# Reading a minibinder interface with a PfkB carbohydrate kinase

The target was a carbohydrate kinase PfkB domain-containing protein from Saccharomycetales: MTPIFTSLGLFIIDENHYPRSWKRETEYNIIGGGVSYAVIGGRIASGPNLAKGICGIVDKGTDFPPEIEEEINEWGTGIVFRSDSSRLTTRGANIYDEKGIRNFVYRAPKKRIEAHDILITSNLIESKSFHFCCAVDRCEETIDLFTSEAMKGGRPKPLYIFEPFPDVCIPDNFEQLDRMLHKVDIFSPNLHEAASFAGLDNDPETEEAIKELASLFLKHCSQTGGVVIRCGHMGSFIMTHDFSIMLPAYHNNQAKVKDVTGGGNFILWCFRYNISLIKEIGF

The starting binder had 66 residues: MYKKFSLKDEKEISEIYSEYLKLIDKLPKSPKKKLILAAMVIIALFSSHYADDNGGGGDYYSYDDD

Predicted complex (target, then binder):
Amino acid sequence: MTPIFTSLGLFIIDENHYPRSWKRETEYNIIGGGVSYAVIGGRIASGPNLAKGICGIVDKGTDFPPEIEEEINEWGTGIVFRSDSSRLTTRGANIYDEKGIRNFVYRAPKKRIEAHDILITSNLIESKSFHFCCAVDRCEETIDLFTSEAMKGGRPKPLYIFEPFPDVCIPDNFEQLDRMLHKVDIFSPNLHEAASFAGLDNDPETEEAIKELASLFLKHCSQTGGVVIRCGHMGSFIMTHDFSIMLPAYHNNQAKVKDVTGGGNFILWCFRYNISLIKEIGF
Amino acid sequence: MYKKFSLKDEKEISEIYSEYLKLIDKLPKSPKKKLILAAMVIIALFSSHYADDNGGGGDYYSYDDD
Repeated sequence: MTPIFTSLGLFIIDENHYPRSWKRETEYNIIGGGVSYAVIGGRIASGPNLAKGICGIVDKGTDFPPEIEEEINEWGTGIVFRSDSSRLTTRGANIYDEKGIRNFVYRAPKKRIEAHDILITSNLIESKSFHFCCAVDRCEETIDLFTSEAMKGGRPKPLYIFEPFPDVCIPDNFEQLDRMLHKVDIFSPNLHEAASFAGLDNDPETEEAIKELASLFLKHCSQTGGVVIRCGHMGSFIMTHDFSIMLPAYHNNQAKVKDVTGGGNFILWCFRYNISLIKEIGF
Repeated sequence: MYKKFSLKDEKEISEIYSEYLKLIDKLPKSPKKKLILAAMVIIALFSSHYADDNGGGGDYYSYDDD
């Protein structure tokens, strides 16, 4: 099956540490990392019949838990496992404070997913869309390479989704981001990341302020491009050159909220709709 | 332990999404613009579904990726 969506996010085995007042024990061997949430979301959006087109790479170190591999296999997606006997699997810890603010630290060294990994793995380079979780310069380099590969193969330019990570969301990188945003189809920071890029001391709290913030990015996007700012409890703010809208949080009623891992920084679920539109326009 | 995703949520999200698809279909936009709008709606809907950071969930990132 030709890949429909391929995430270049990392696979990370998480552990979750909670404040003493929450009276929750530390949790180990939690499936995490950007690829996991993007692929889970894609699986839900695409449904079971198209799940094999929802792809990513999972690197297994010597300590990879078999039950995690079994669970990922049950998703029925196009995840490709790679085994590496020279390293441990990437691991991280989510450490929550009393206010529920999460801090992340690596517990085992990371291994990047780079453009060449997509080139050499299965048919992933033929994917109709790609999701990036990386620095601005790596995103641009990878987009340029993938566009060149699609053109050489007689394929349409892929759809590119850029989800920045927190460490690069600083004002010093804003000019570089602005210069490359025209190559990105969807730019999707969370609210704090967007505010940090813009040099704001505090995150905006009103739709009007969020719209002003989104406009700073959108003015550098192509005419078909857009911005999704993921705003937690406020929902998500969508902006294109033609309109903007704040979509409310799906679970505004607290009685409906489920305890799930992974948050609004993942493009977990974008592809059921993309698949429908791709079919309509002849892909 | 990691919790499995729930197909119950898929049906509810699909119903909301269908409403937005009808709106997007009526827009006088190119197929590419409609595709991107649709993708942004999906991101927004699933982001708000998974945005509860207070009970053991939250945003995950690929830290130090450069």

The site included a largely nonpolar patch of target strands (Leu159, Val228, Ile238) with loop residue Ile186, helical surfaces bearing Ile40, Ile44 and Tyr250, and a basic region around Lys110 and Arg112. The binder met it with two helices and flanking loops. All structures and effects were computed, not measured.

Each trial mutated the reference, the best design so far, and its mutations were carried forward only where stated.

## Trial 1: Met40→Ile

Met40, in the binder's second helix, lay against target Ile186, Gly226, Val228, Ile238 and Thr240. The prediction for Met40→Ile: probably a far worse binder. No reliable pose emerged. Isoleucine is also nonpolar, so methionine's reach and unbranched shape may have been what mattered.

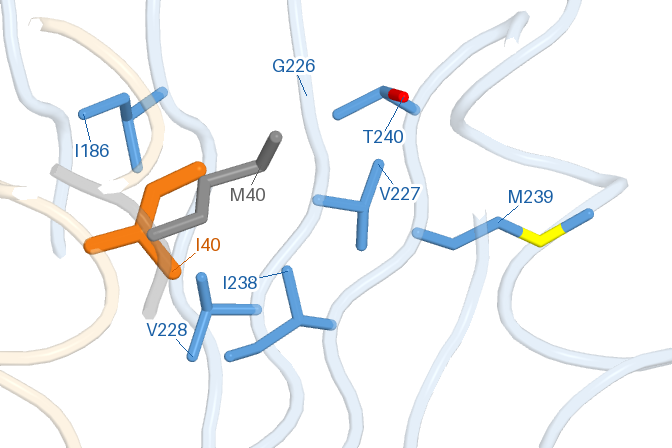
Met40→Ile by target Ile186, Val228 and Ile238, with the old side chain gray, the new orange and target residues blue. Dashes in these pictures mark polar contacts in a single prediction; only those that persist from model to model count as bonds in the text.

## Trial 2: Tyr20→Leu, Leu21→Ile, Tyr63→Asp

Binder Tyr20 touched target Leu247, Leu21 had no steady partner, and Tyr63 in the tail met target Phe104 and Pro166. Were the binder to take on these mutations, the predicted result would be weaker binding. The pose was uncertain. Losing two aromatic contacts was a plausible cause, though neither was tested alone.

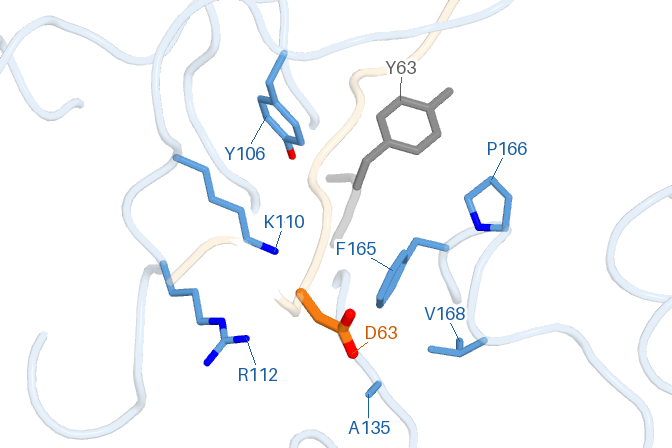
Tyr63→Asp, overlaid on the earlier pose, near target Phe165 and Pro166.

## Trial 3: Ser6→Gln, Lys32→Tyr, Asp65→Met

Binder Ser6 made no lasting contact, and Lys32 touched target Thr224 near the like-charged Lys157. Binder Asp65 engaged target Arg112 and Phe165 and formed a salt bridge with Arg138. Our calculations indicated that the set strongly disfavored complex formation. The variant could not be placed confidently, but losing the salt bridge may have contributed.

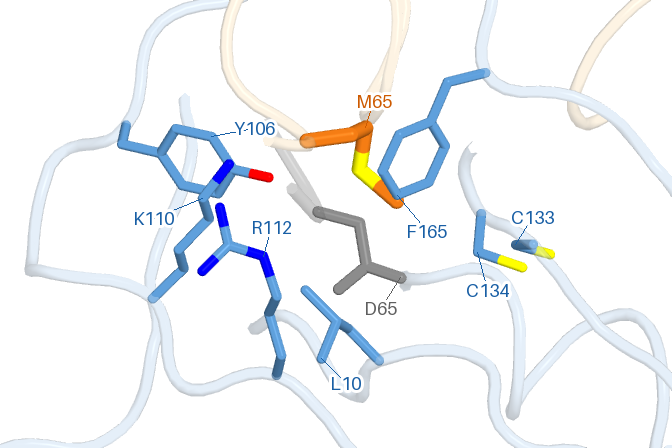
Asp65→Met near target Lys110, Arg112 and Phe165.

## Trial 4: Glu10→Arg, Met40→Arg, Tyr50→Phe

Binder Glu10 grazed target Arg43 and Ile44, Met40 occupied the nonpolar patch, and Tyr50 brushed target Ile40. When these mutations were modeled, the complex was greatly destabilized. No dependable pose remained. A charge at position 40 probably suited the patch poorly, although the other mutations could have shared the blame.

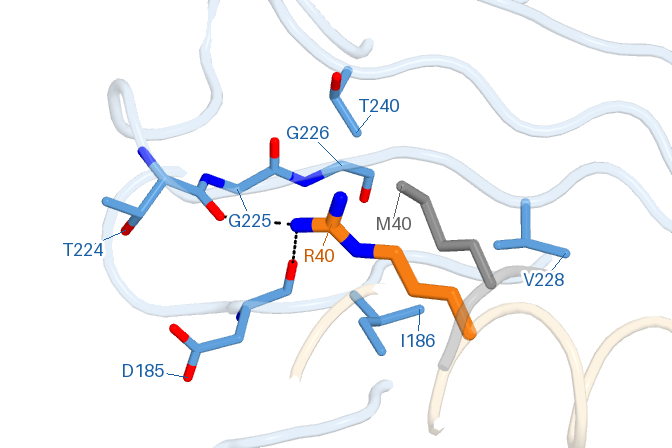
Met40→Arg near target Ile186, Gly226 and Val228.

## Trial 5: Leu45→Tyr, Phe46→Trp, Gly55→Asn

Of these binder residues, only Phe46 had a steady partner, target Ile44. The computed verdict on the trio: probably a worse binder. Its placement was unresolved. All three residues grew, so crowding was one possible explanation.

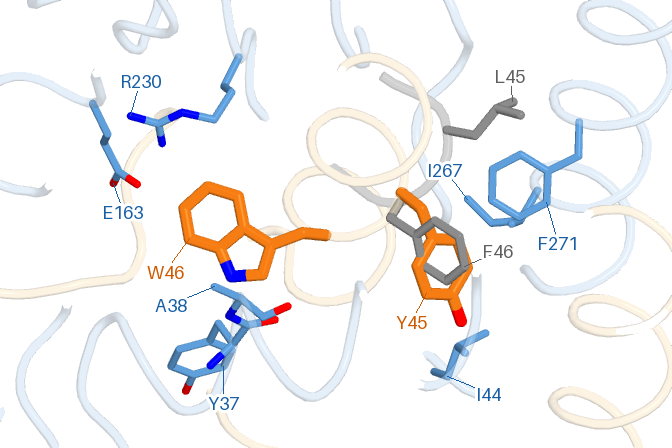
Phe46→Trp and Leu45→Tyr near target Tyr37, Ile44 and Phe271.

## Trial 6: Ile43→Leu, Ser62→Arg

Binder Ile43 rested on target Ile186 and Val228, while Ser62 skimmed target Leu10, Tyr106 and Phe165. Were the binder to adopt both mutations, binding would be expected to weaken. With no trustworthy pose, altered branching at the patch and a bulky charge in the tail both remained suspects.

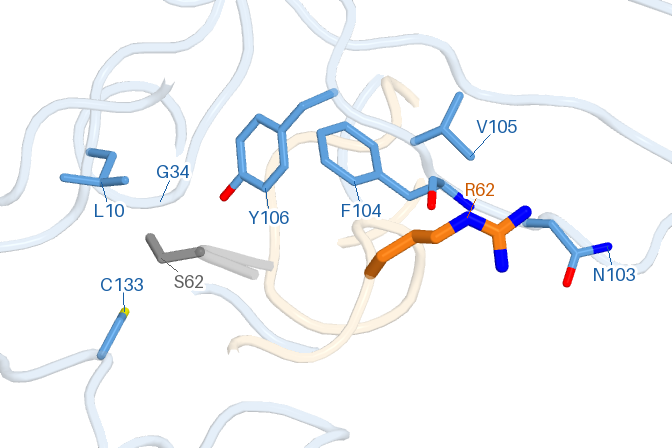
Ser62→Arg, overlaid on the earlier pose, near target Leu10, Phe104 and Tyr106.

## Trial 7: Ile13→Trp, Pro31→Val, Lys34→Phe

Ile13, in the binder's first helix, touched target Tyr250, while binder Pro31 and Lys34 lacked steady contacts. Our calculations indicated that these mutations strongly disfavored association. The geometry was uncertain. Tryptophan may have been too large, or the other mutations may have disturbed the start of the second helix.

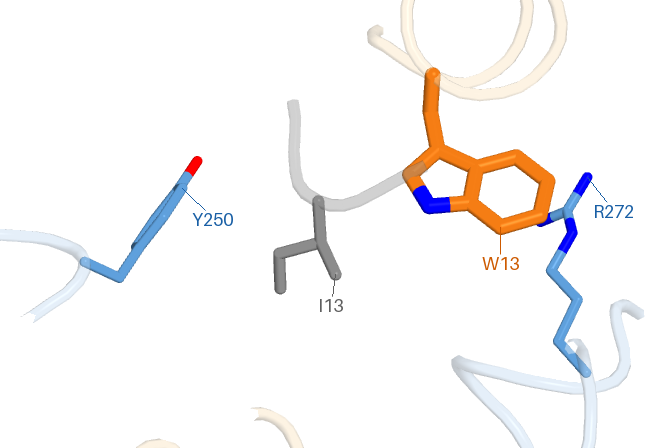
Ile13→Trp, overlaid on the earlier pose, near target Tyr250 and Arg272.

## Trial 8: Phe46→Leu

Phe46, in the binder's second helix, leaned on target Ile44. When Phe46→Leu was modeled, the stability of the complex was essentially unaffected. The binder shifted and leucine met target Gly41, suggesting that an aromatic ring was dispensable here.

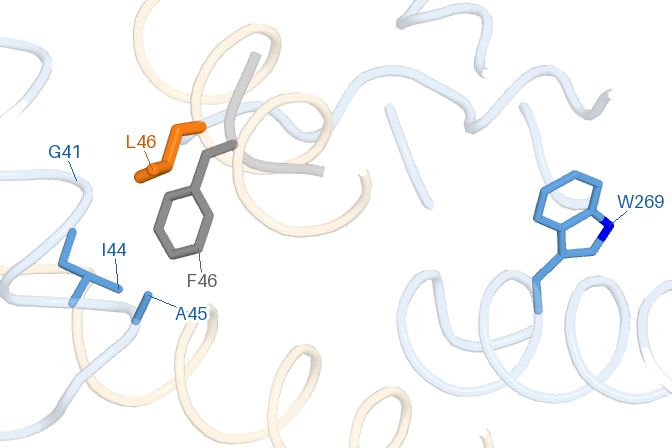
Phe46→Leu near target Gly41 and Ile44.

## Trial 9: Glu12→Asp

Binder Glu12 lay against target Tyr250 and hydrogen-bonded to it. The prediction for Glu12→Asp: probably a neutral change. The shorter acid scarcely reached that tyrosine. New contacts in the shifted pose may have compensated, including a salt bridge from binder Asp64 to target Arg138.

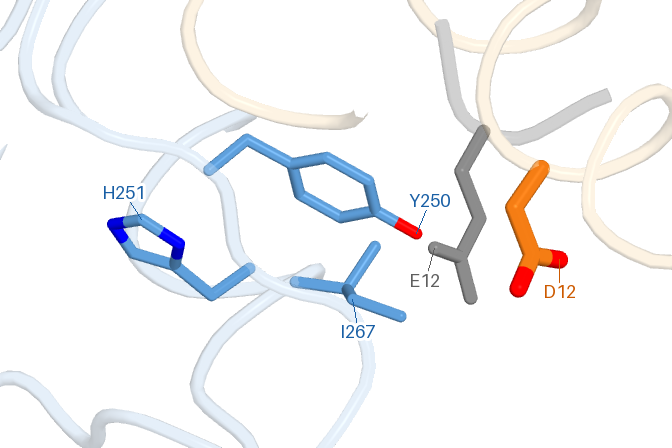
Glu12→Asp near target Tyr250 and His251.

## Trial 10: His49→Ala

His49, late in the binder's second helix, also touched target Tyr250. Were the binder to take on His49→Ala, the predicted result would be improved binding. Alanine kept that contact as the pose shifted. Binder Tyr2 gained a hydrogen bond to target Glu71, while binder Asp59 lost one to target Asn190. A small, helix-favoring residue may have let the binder seat better. This variant became the reference.

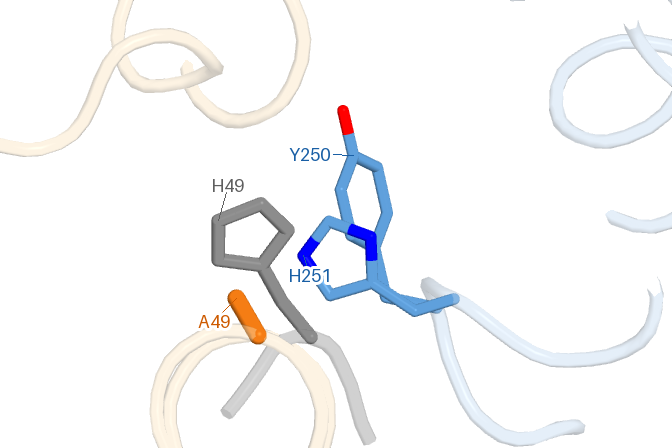
His49→Ala beside target Tyr250 and His251.

## Trial 11: Tyr61→Glu

In the new reference, binder Tyr61 touched target Tyr37. Our calculations indicated that Tyr61→Glu was roughly neutral toward complex formation. The pose moved, and glutamate lay against target Phe104 and Tyr106. The tail seemed to have exchanged one contact for others of similar worth.

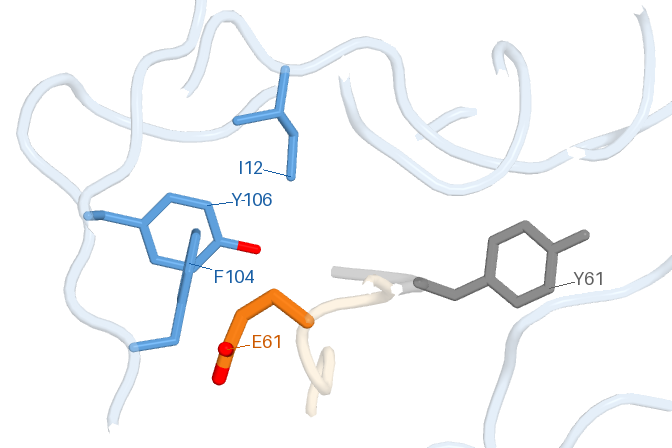
Tyr61→Glu near target Phe104 and Tyr106, with the old binder overlaid on the new pose.

## Trial 12: Phe5→Pro, Lys29→Leu

Binder Phe5 contacted target Ile31, Tyr37, Ile40 and Trp75, with a backbone hydrogen bond to Glu71. Lys29, between the binder's helices, formed a salt bridge with target Asp242. When the pair was modeled, the complex was stabilized.

In the shifted pose, proline nestled against target Ile31, Ser36, Tyr37 and Ile40, and leucine still touched Asp242 without the charge pairing. Binder Met1 reached target Tyr18 and Arg24, and binder Tyr2 left target Glu71 for a backbone hydrogen bond to Tyr96. Proline may have usefully stiffened the N-terminal loop, but neither mutation was isolated. Both joined Ala49 in the reference.

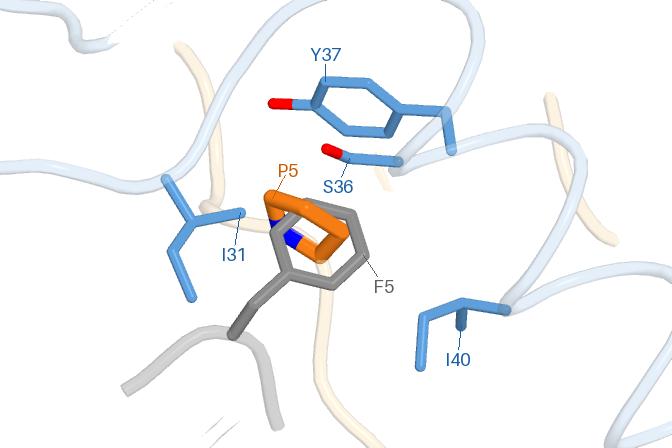
Phe5→Pro near target Ile31, Tyr37 and Ile40, with the old binder overlaid on the new pose.

## Trial 13: Tyr50→Phe, Asp64→Tyr

Binder Tyr50 now rested on target Tyr37, and Asp64 on target Lys110. The computed verdict on this pair: probably little change. Phenylalanine kept its partner, suggesting that the contact needed only the ring, while the new tyrosine merely grazed target Lys110 and Phe165. The pose shifted, and binder Glu12 lost its hydrogen bond to target Gln254.

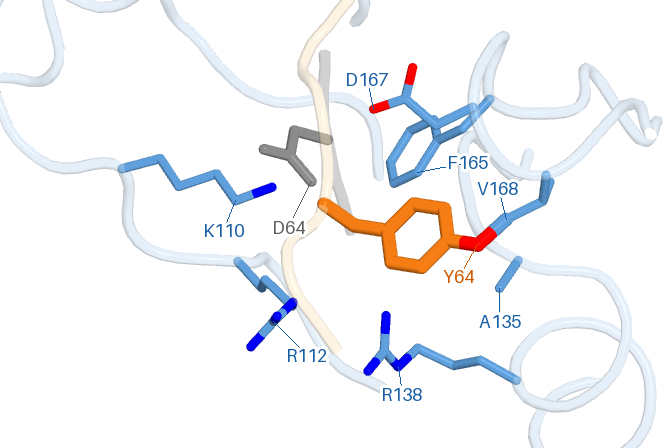
Asp64→Tyr near target Lys110 and Phe165.

## Trial 14: Tyr20→Ser, Asp65→Glu

Binder Tyr20 sat among target Leu247, Ile267, Leu268 and Phe271, and Asp65 made a backbone hydrogen bond to target Arg112. Were the binder to adopt both mutations, no appreciable change in binding would be expected. Serine made only glancing contacts, whereas glutamate formed salt bridges with target Arg112 and Arg138. The added charge pairing may have offset the lost packing.

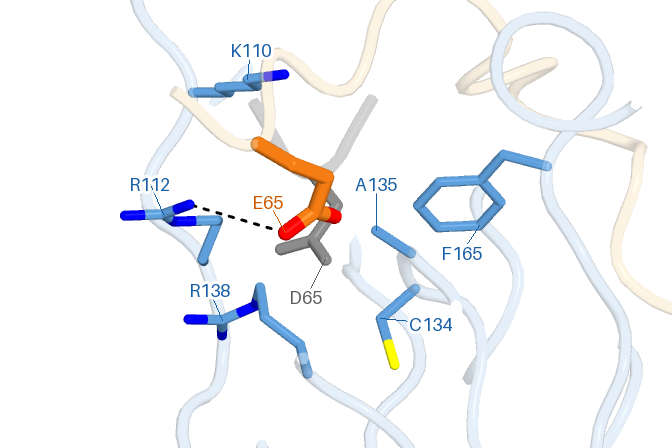
Asp65→Glu near target Arg112 and Arg138.

## Trial 15: Tyr2→Arg, Ile13→Val, Ser62→Tyr

Binder Tyr2 contacted target Tyr37, Tyr96 and Arg102, Ile13 met target Ile44 and Tyr250, and Ser62 made only faint contacts. Our calculations indicated that the set was about neutral toward association. In a shifted pose, arginine hydrogen-bonded to target Tyr37 but approached the like-charged Arg102, effects that perhaps canceled. Valine kept both partners, and tyrosine only brushed the target.

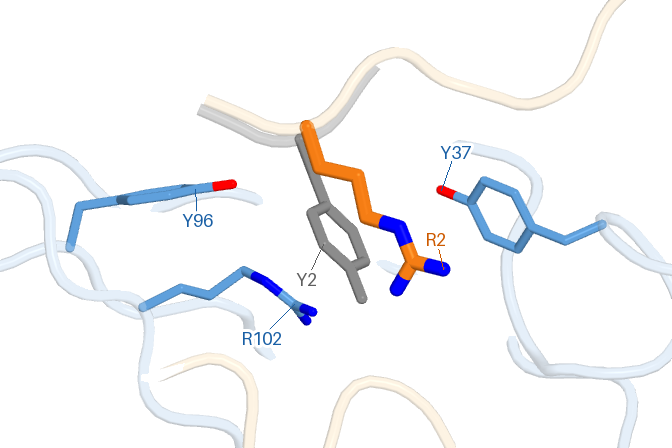
Tyr2→Arg near target Tyr37, Tyr96 and Arg102.

## Trial 16: Leu23→Glu, Phe46→Ile, Asp66→Val

Binder Leu23 lay against target Phe271 and Arg272, and Phe46 against target Tyr37, Ile40 and Gly41. Binder Asp66 made a backbone hydrogen bond to target Arg112. When these mutations were modeled, the complex was stabilized.

Glutamate kept both of leucine's partners and added a salt bridge to target Arg272. Isoleucine touched target Gly41, as binder Ile42 now did, and valine had no steady contact. The new charge pair was a plausible contributor, though it was not tested alone. All three mutations were kept.

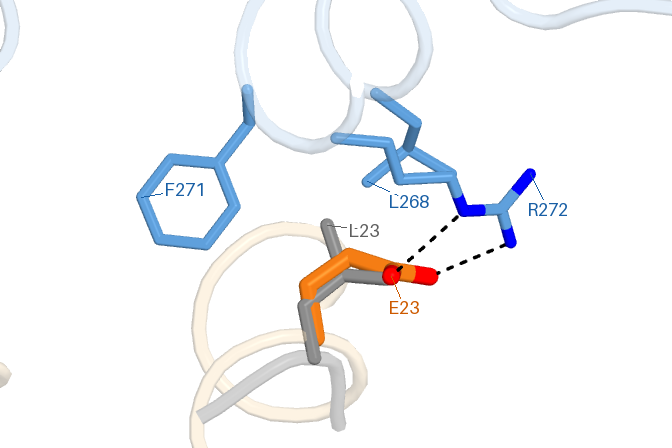
Leu23→Glu near target Leu268, Phe271 and Arg272.

## The resulting design

The best design carried Phe5→Pro, Leu23→Glu, Lys29→Leu, Phe46→Ile, His49→Ala and Asp66→Val. It was predicted to bind far better than the start, with a confidently modeled interface.

Its sequence was: MYKKPSLKDEKEISEIYSEYLKEIDKLPLSPKKKLILAAMVIIALISSAYADDNGGGGDYYSYDDV

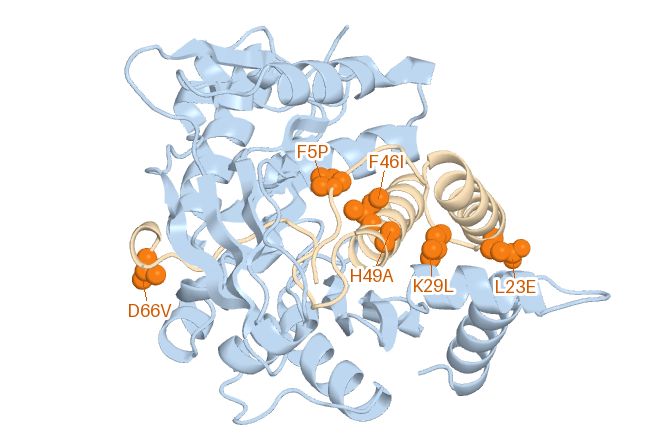
The final complex, with the target pale blue, the binder pale orange and side chains differing from the start as orange spheres.

## What the target wanted

The predictions favored a nonpolar second helix, with binder Ile36, Met40 and Ile43 covering the patch around target Ile186. Methionine suited position 40, and alanine outperformed histidine at 49, beside target Tyr250. Position 46 accepted a medium-sized aliphatic side chain.

On the first helix, the favored design placed nonpolar Ile13 and Ile16 against target Tyr250 and an acid at 23 beside target Arg272. It also had proline at 5, against target Tyr37 and Ile40. Support for the acid and the proline came only from combined mutations.

The clearest thing to avoid was replacing Met40 with a β-branched residue, and probably with a charged one. Tryptophan at 13 or 46, arginine at 62, aspartate at 63 and methionine at 65 appeared only in combinations predicted to bind worse, so their individual costs remained uncertain.